Reading nanobody substitutions against a MADF domain-containing protein

The target is a MADF domain-containing protein from Obtectomera, possibly a single domain of it: MACSKEKEVLFNVLDLYRDMPYLWLKSHKDYSNQPLRTEGFRVLLEIYKTFDEKATVKTIKNKLMNMRTNANARFANELAAVFSRV

The starting nanobody, numbered sequentially like the target: QVQLQESGGGLVQPGGSLRLSCAASGLTRNYPEWGWFRQAPGKEREFVAMIIWSSGRTDYADSVKGRFTISRDNGKNTVYLQMDSLKPEDTAVYYCAAARSLSSYYYDEEQYKSWGQGTQVTVSS

The two are predicted to dock like this:
């Protein structure tokens, strides 16, 4: 069960992930820029570590991949709520 | 939102040193890239130095390499610019800035969404 603390931290991760289109937009000019992508995921990992200090880059990549996949099917409302907040 | 406040500017003789500080408050984790820019009288604002908060990776304008050092203090939400071997050409208002994304090849000021008010550095005899 994702606790309220993890949901809060994932909200912050998603908020910043949205501003890093090179991590998720295949048409982005830097989508294949591996050094930039690696650095971007490390930035997101540092936020997630405030919840799970033992997390790795693989951990956050899997979390984001699962949420993005499920956004098309299961988590669309949560992601829409994150991106629509003002 | 992050608020930035610079300090440490002043008047210094050529060859001297100054250390600028940029204190940040607010949602600092949402700003992965931090930098210093400067604007001399009659000139456009230019990039000086940047640091990636999480990794500590830095980069510098060619004109300051070897003389200036950017750093950060993980516990204080503060970024520093140590300026050594100062020249009259370094005279400018120095601005601290923060970006919500990472730069790839160019440190365009448009990427930096939060800015301080600036601090004057004057290098004169």
């Amino acid at each position: 069960m994702a606790c309220s603390k993890e949901k809060e931290v994932l909200f912050n991760v998603l908020d910043l992930y949205r501003d890093m289109p090179y991590l998720w937009l295949k048409s982005h000019k830097d989508y294949s820029n591996q050094p930039l992508r690696t650095e971007g995921f490390r930035v997101l990992l540092e936020i997630y570590k405030t919840f799970d200090e033992k997390a790795t880059v693989k951990t956050i990549k899997n979390k984001l991949m699962n949420m993005r996949t499920n956004a098309n099917a299961r988590f669309a409302n949560e992601l829409a709520a994150v991106f629509s907040r003002v | 939102q992050v608020q930035l406040q610079e300090s440490g500017g002043g008047l210094v003789q050529p060859g001297g040193s100054l250390r600028l500080s940029c204190a940040a408050s607010g949602l600092t984790r949402n700003y992965p890239e931090w930098g210093w820019f400067r604007q001399a009288p009659g000139k456009e604002r230019e990039f000086v130095a940047m640091i990636i908060w999480s990794s500590g990776r830095t980069d510098y304008a060619d004109s300051v390499k070897g003389r200036f050092t950017i750093s950060r203090d993980n516990g204080k939400n503060t970024v520093y610019l140590q300026m050594d071997s100062l020249k009259p050409e370094d005279t400018a208002v120095y601005y601290c800035a923060a970006a919500r994304s990472l730069s790839s090849y160019y440190y365009d000021e448009e990427q930096y969404k939060s800015w301080g008010q600036g601090t004057q550095v004057t290098v004169s005899s």

All structures and outcomes here are computed predictions, and none has been checked by measurement.

What does Tyr105→Ser do in the binder's CDR3, where the tyrosine only grazes target Asn33? Result: The modelled interface improves, and this variant becomes the template. Ser105 makes no lasting contact, but binder Arg100 now packs against target Asp19 and hydrogen-bonds to the backbone of target Asp15. Removing an underused ring may let the loop settle.

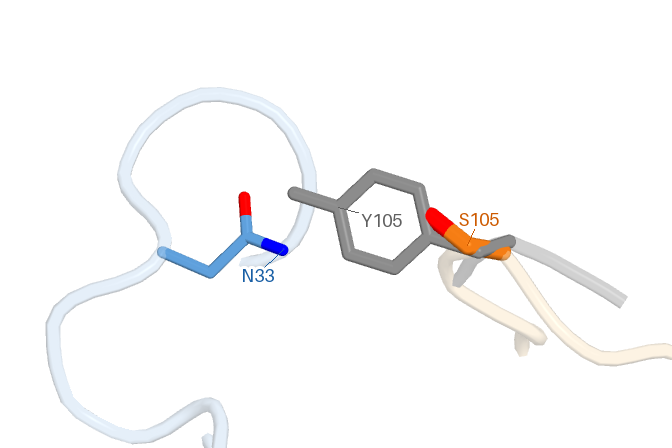
Tyr105→Ser near target Asn33, with the old side chain gray, the new one orange and target residues blue. Dashes in these pictures mark polar contacts in a single prediction; the text goes by what most predictions agree on, which may be fewer bonds.

How does Asn30→Ala fare in CDR1, where the asparagine brushes target Leu16 and Ile47? Result: It is predicted to be very damaging. Alanine still brushes Leu16, but binder Arg29 leaves target Ile47, and binder Arg100 and Ser101 lose hydrogen bonds. The asparagine may support the loop's shape.

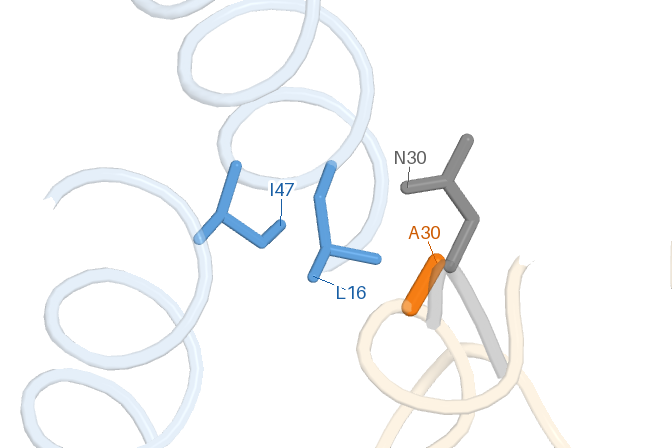
Asn30→Ala beside target Leu16 and Ile47.

In CDR2, binder Ile52 packs against target Glu39. What follows from Ile52→Asn? Result: The variant is far inferior by the score, with no reliable placement on the target. A small polar amide probably cannot replace the isoleucine's nonpolar surface.

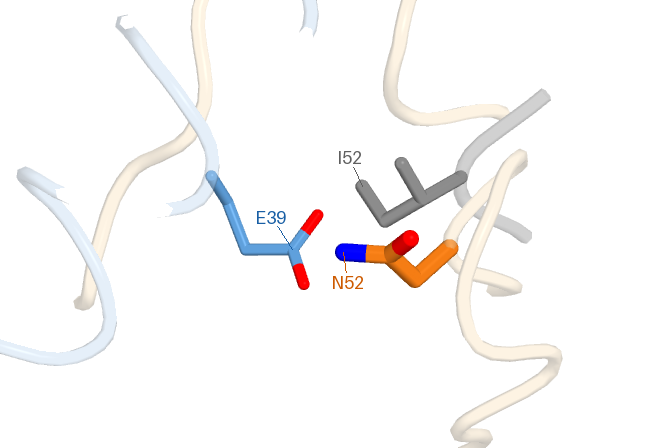
Ile52→Asn near target Glu39.

What about Ile52→Trp, at that same contact with target Glu39? Result: This variant is expected to be a stronger binder and is the new template. The indole spans target Pro35, Leu36 and Glu39, while binder Ser54 and Ser55 gain hydrogen bonds and binder Leu102 packs against target Tyr22. Broader coverage of the helix seems to outweigh losing binder Arg57's salt bridge to Glu39 and Arg100's recently gained contacts.

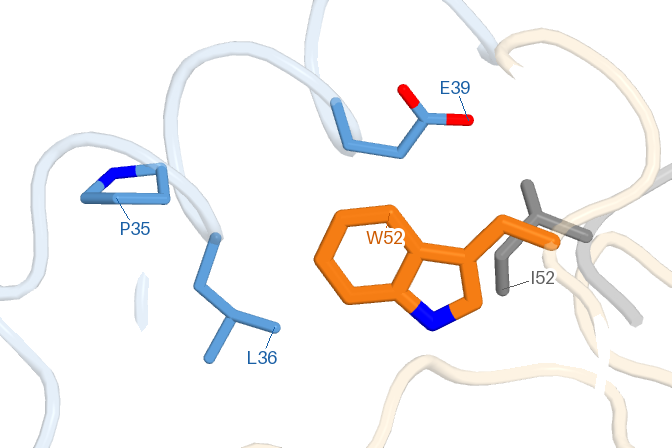
Ile52→Trp with target Pro35, Leu36 and Glu39.

Binder Ser54 now hydrogen-bonds to target Arg42. How does the complex respond to Ser54→Val? Result: The substitution is predicted to stabilize it and joins the template. Valine gives up that bond but packs against target Val43, and its backbone hydrogen-bonds to target Glu39. Binder Pro32 also reaches target Met20. Covering a nonpolar patch is probably worth more here than the hydroxyl's bond.

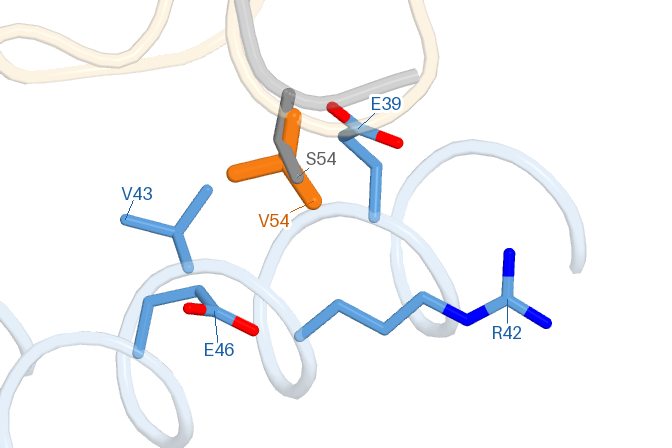
Ser54→Val with target Glu39, Arg42, Val43 and Glu46.

What happens with Arg100→Ile in CDR3, where the arginine forms salt bridges with target Asp15 and Asp19 and rests on target Leu16? Result: The modelled interface deteriorates. Isoleucine only skims Asp19, and CDR1 loses packing, although binder Ser104 and Ser105 gain hydrogen bonds to target Asp30 and Lys29, respectively. The acidic pair likely needs a positive partner.

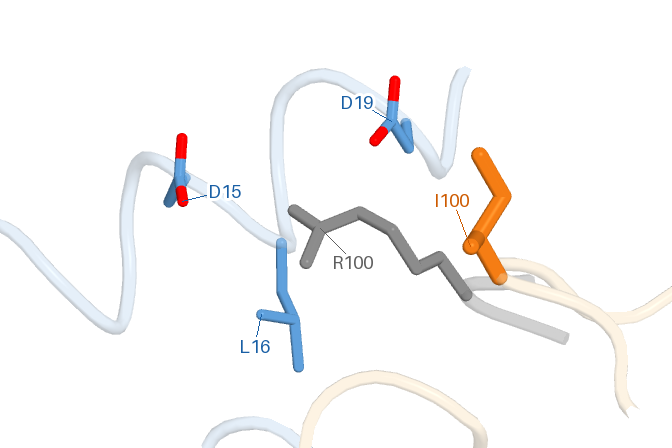
Arg100→Ile facing target Asp15, Leu16 and Asp19.

Binder Ser55 hydrogen-bonds to target Glu39 through both backbone and side chain. What does Ser55→Pro change? Result: A much weaker binder is expected. Proline merely packs against Glu39, and binder Trp52 slips off target Pro35. With neither a backbone NH nor a hydroxyl, proline cannot donate the bonds that appear to anchor this turn.

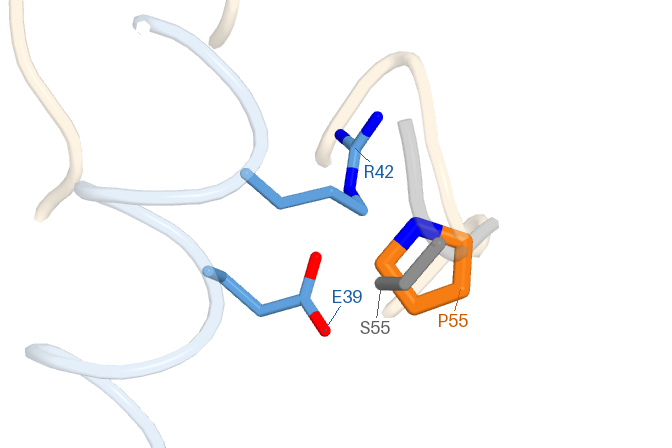
Ser55→Pro beside target Glu39 and Arg42.

How does Trp52→Arg perform, replacing the ring that lies across target Pro35, Leu36 and Glu39? Result: It is predicted to destabilize the complex severely, and no dependable pose emerges. Arginine could in principle pair with the glutamate, but its failure, like asparagine's, suggests that this site depends on nonpolar bulk.

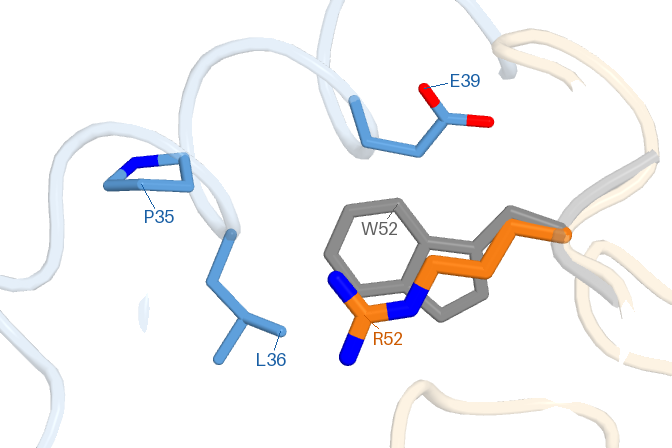
Trp52→Arg laid onto the template's pose, with target Pro35, Leu36 and Glu39.

In CDR1, binder Pro32 sits against target Met20 and Val43. What is the effect of Pro32→Val? Result: The modelled interface deteriorates sharply. Valine keeps both contacts, while binder Arg29 leaves target Thr50 and binder Ser104 meets target Leu36. These shifts hardly explain so large a drop, and proline's rigidity may be what matters.

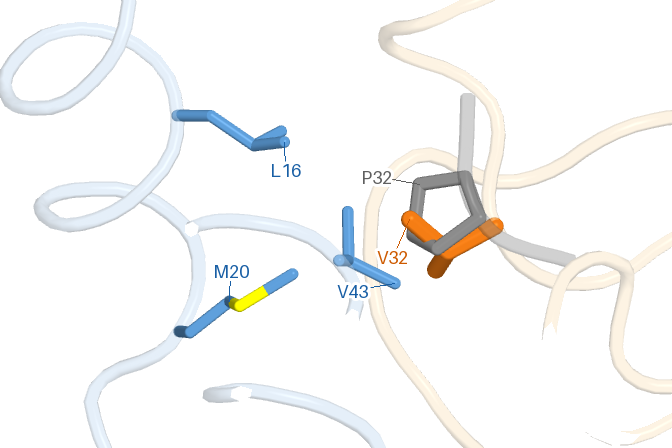
Pro32→Val with target Leu16, Met20 and Val43.

Where does Arg100→Asn lead, given the arginine's contacts with target Asp15, Leu16 and Asp19? Result: This variant is inferior to the template by the score. Asparagine hydrogen-bonds to Asp19 alone, apparently lacking the reach and charge to engage both aspartates.

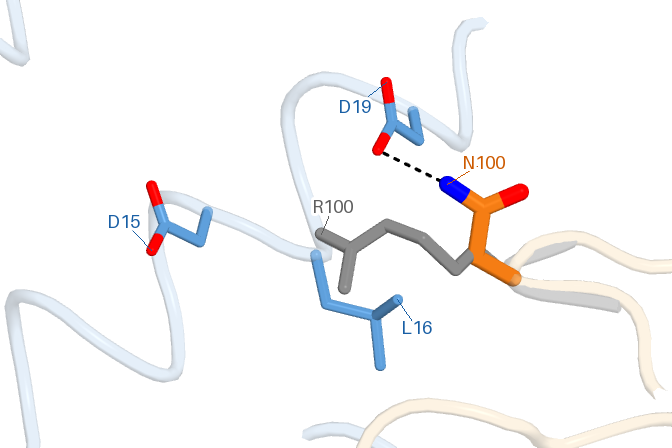
Arg100→Asn facing target Asp15, Leu16 and Asp19.

Binder Arg57, in CDR2, has no persistent target contact in the template. What comes of Arg57→Ser? Result: The substitution is predicted to be highly damaging. Serine makes no steady contact either, binder Pro32 loses target Met20, and binder Ser105 bonds to target Lys29. The contacts leave the penalty unexplained, though long-range attraction to the acidic surface could contribute.

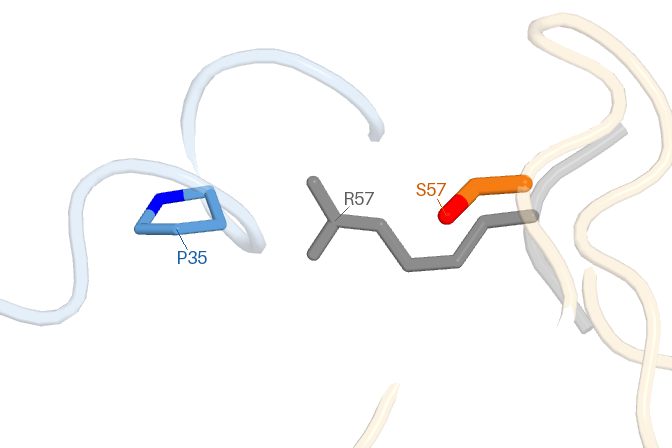
Arg57→Ser near target Pro35.

And Trp53→Tyr, at a CDR2 position that only lightly touches target Glu39? Result: It is predicted to be tolerated, scoring about the same, and the template keeps tryptophan. Tyrosine makes the same glancing contact, so either ring seems to serve.

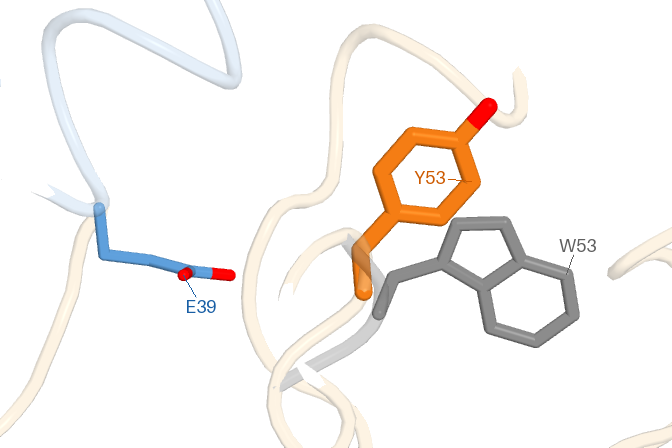
Trp53→Tyr near target Glu39.

Binder Leu102, in CDR3, packs among target Tyr22, Leu36 and Glu39, and its backbone hydrogen-bonds to Tyr22. What does Leu102→Phe do? Result: The variant is expected to bind far more weakly. The ring keeps the packing and adds target Val43, but the backbone bond disappears, and binder Pro32, Trp52 and Val54 all lose contacts. The larger side chain probably wedges the surfaces apart.

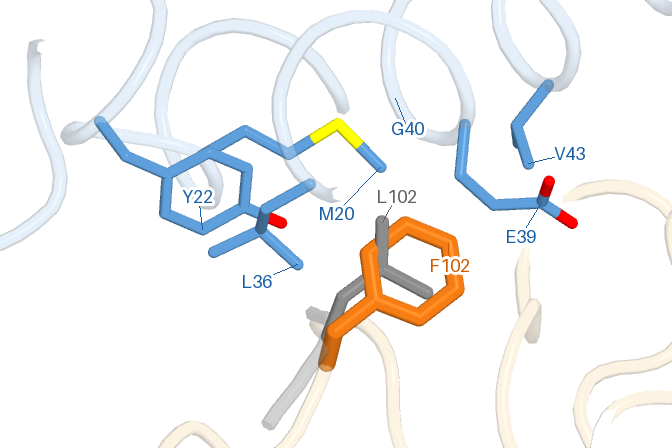
Leu102→Phe among target Met20, Tyr22, Leu36, Glu39, Gly40 and Val43.

How does Ser55→Phe fare where the serine hydrogen-bonds to target Glu39? Result: The score is far inferior, and the model finds no convincing pose. Phenylalanine removes the hydroxyl and probably crowds the target helix.

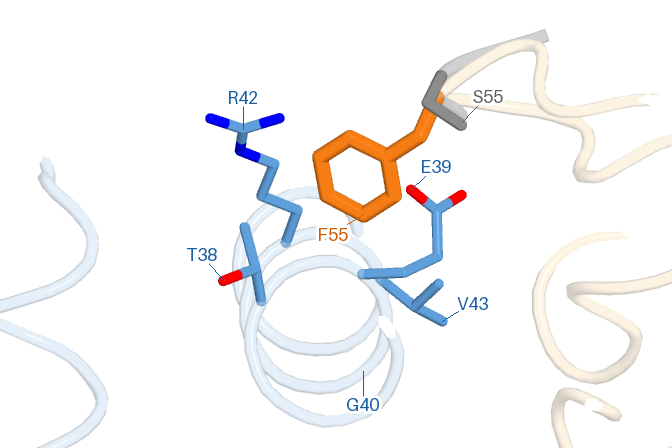
Ser55→Phe laid onto the template's pose, with target Thr38, Glu39, Gly40, Arg42 and Val43.

What follows from Leu102→Arg, at the leucine's seat among target Tyr22, Leu36 and Glu39? Result: Strong destabilization is predicted, with no trustworthy binding arrangement. Despite the nearby glutamate, a long, charged side chain seems ill suited to this snug, largely nonpolar site.

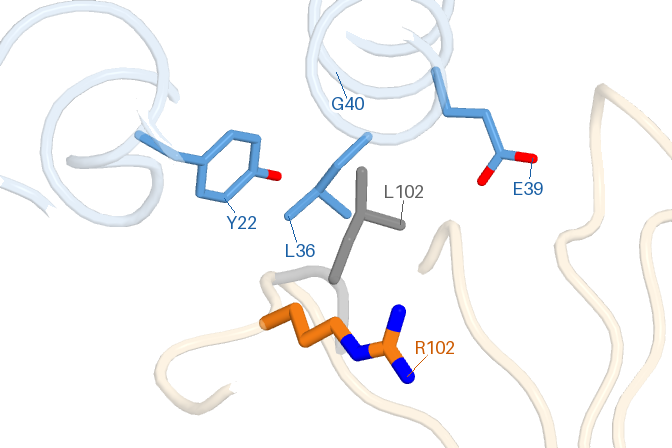
Leu102→Arg with target Tyr22, Leu36, Glu39 and Gly40.

What is the effect of Arg100→Pro on the interface around target Asp15, Leu16 and Asp19, all touched by the arginine? Result: The modelled interface deteriorates drastically, and the binder's position becomes uncertain. Proline removes the charge and may also distort CDR3.

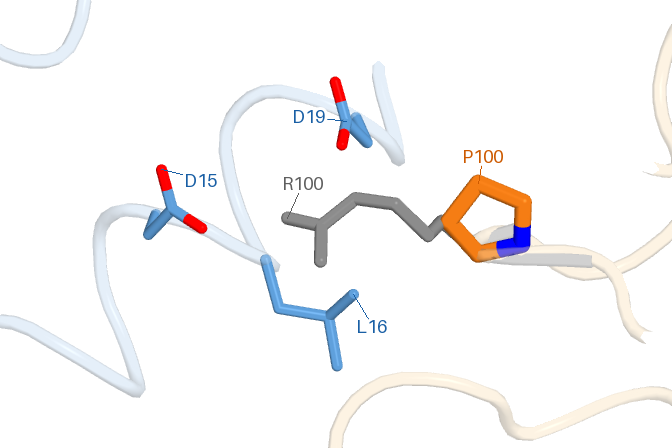
Arg100→Pro laid onto the template's pose, with target Asp15, Leu16 and Asp19.

How does Pro32→Leu compare with the proline that rests on target Met20 and Val43? Result: It is predicted to be very damaging. Leucine retains only Val43, binder Arg29 leaves target Thr50, and binder Asn30 gains target Leu16 as Arg100 loses it. As with valine, nonpolar character seems insufficient without proline's compact, rigid ring.

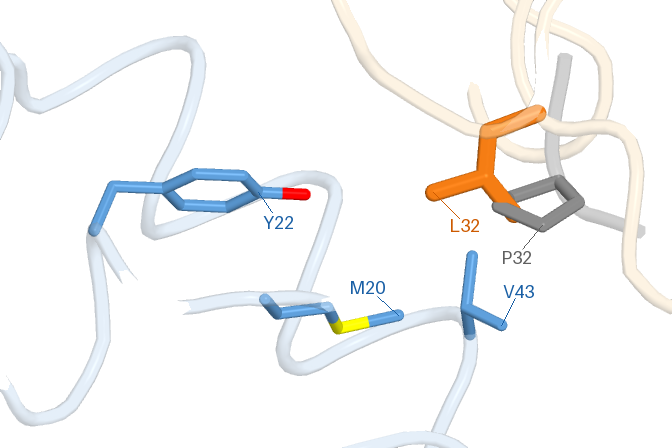
Pro32→Leu with target Met20, Tyr22 and Val43.

What does Ser55→Thr do at the serine's hydrogen bonds to target Glu39? Result: A weaker binder is expected, though the penalty is smaller than with proline or phenylalanine. Threonine keeps the bonds and adds packing on Glu39, but binder Pro32 loses target Met20. Even an extra methyl group may nudge the binder out of place.

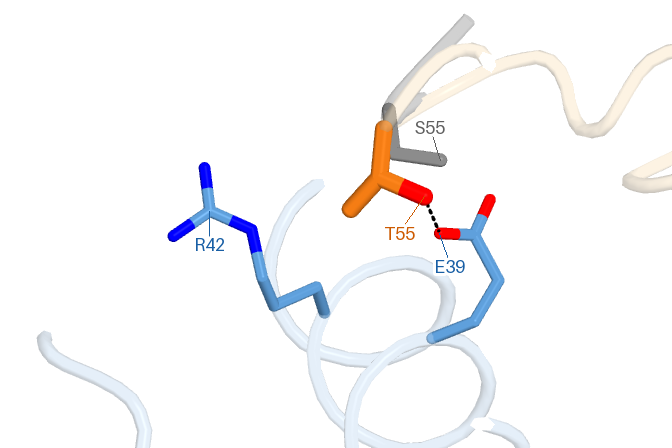
Ser55→Thr beside target Glu39 and Arg42.

What happens with Arg100→Phe, where the arginine pairs with target Asp15 and Asp19 and leans on target Leu16? Result: The variant is far inferior by the score and has no well-defined pose. A bulky, uncharged ring presumably covers the aspartates without satisfying them.

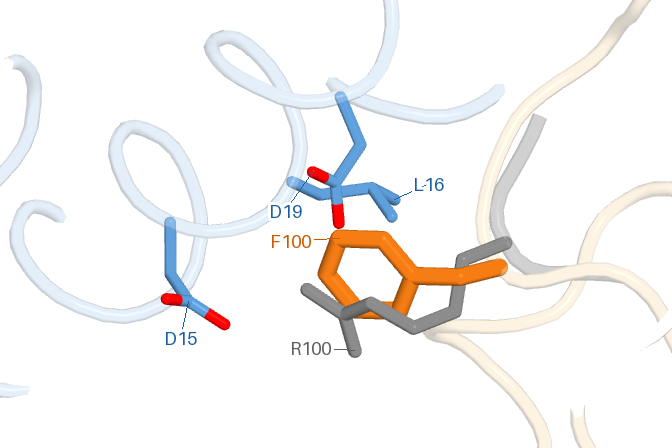
Arg100→Phe laid onto the template's pose, with target Asp15, Leu16 and Asp19.

The best design carries Ile52→Trp + Ser54→Val + Tyr105→Ser. It is far superior to the start by the score, and its interface is predicted with confidence.

Its sequence is: QVQLQESGGGLVQPGGSLRLSCAASGLTRNYPEWGWFRQAPGKEREFVAMIWWVSGRTDYADSVKGRFTISRDNGKNTVYLQMDSLKPEDTAVYYCAAARSLSSSYYDEEQYKSWGQGTQVTVSS

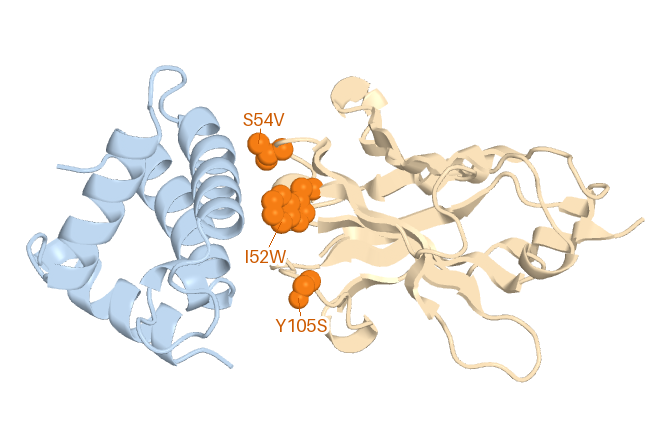
The whole final complex, with the target pale blue, the binder pale orange and side chains that differ from the start as orange spheres.

The predictions favor a binder that combines close nonpolar packing with well-placed polar anchors. In CDR2, they favor a broad tryptophan at 52 over target Pro35, Leu36 and Glu39, a valine at 54 against target Val43, and a small serine at 55 bonding to Glu39. In CDR3, they favor arginine at 100 for target Asp15 and Asp19, leucine at 102 beside target Tyr22 and Leu36, and serine over tyrosine at 105. Binder Ser101 adds hydrogen bonds to target Asp19 and Tyr22, and binder Ser104 to target Asp30. In CDR1, a rigid proline at 32 is preferred against target Met20 and Val43, while binder Arg29 lies along target Ile47 and Thr50.

The same predictions argue against asparagine or arginine at binder position 52, anything larger than serine at 55, loss of the charge at 100, and extra bulk or charge at 102. They also favor keeping binder Asn30 and Arg57, whose importance is greater than their sparse contacts suggest.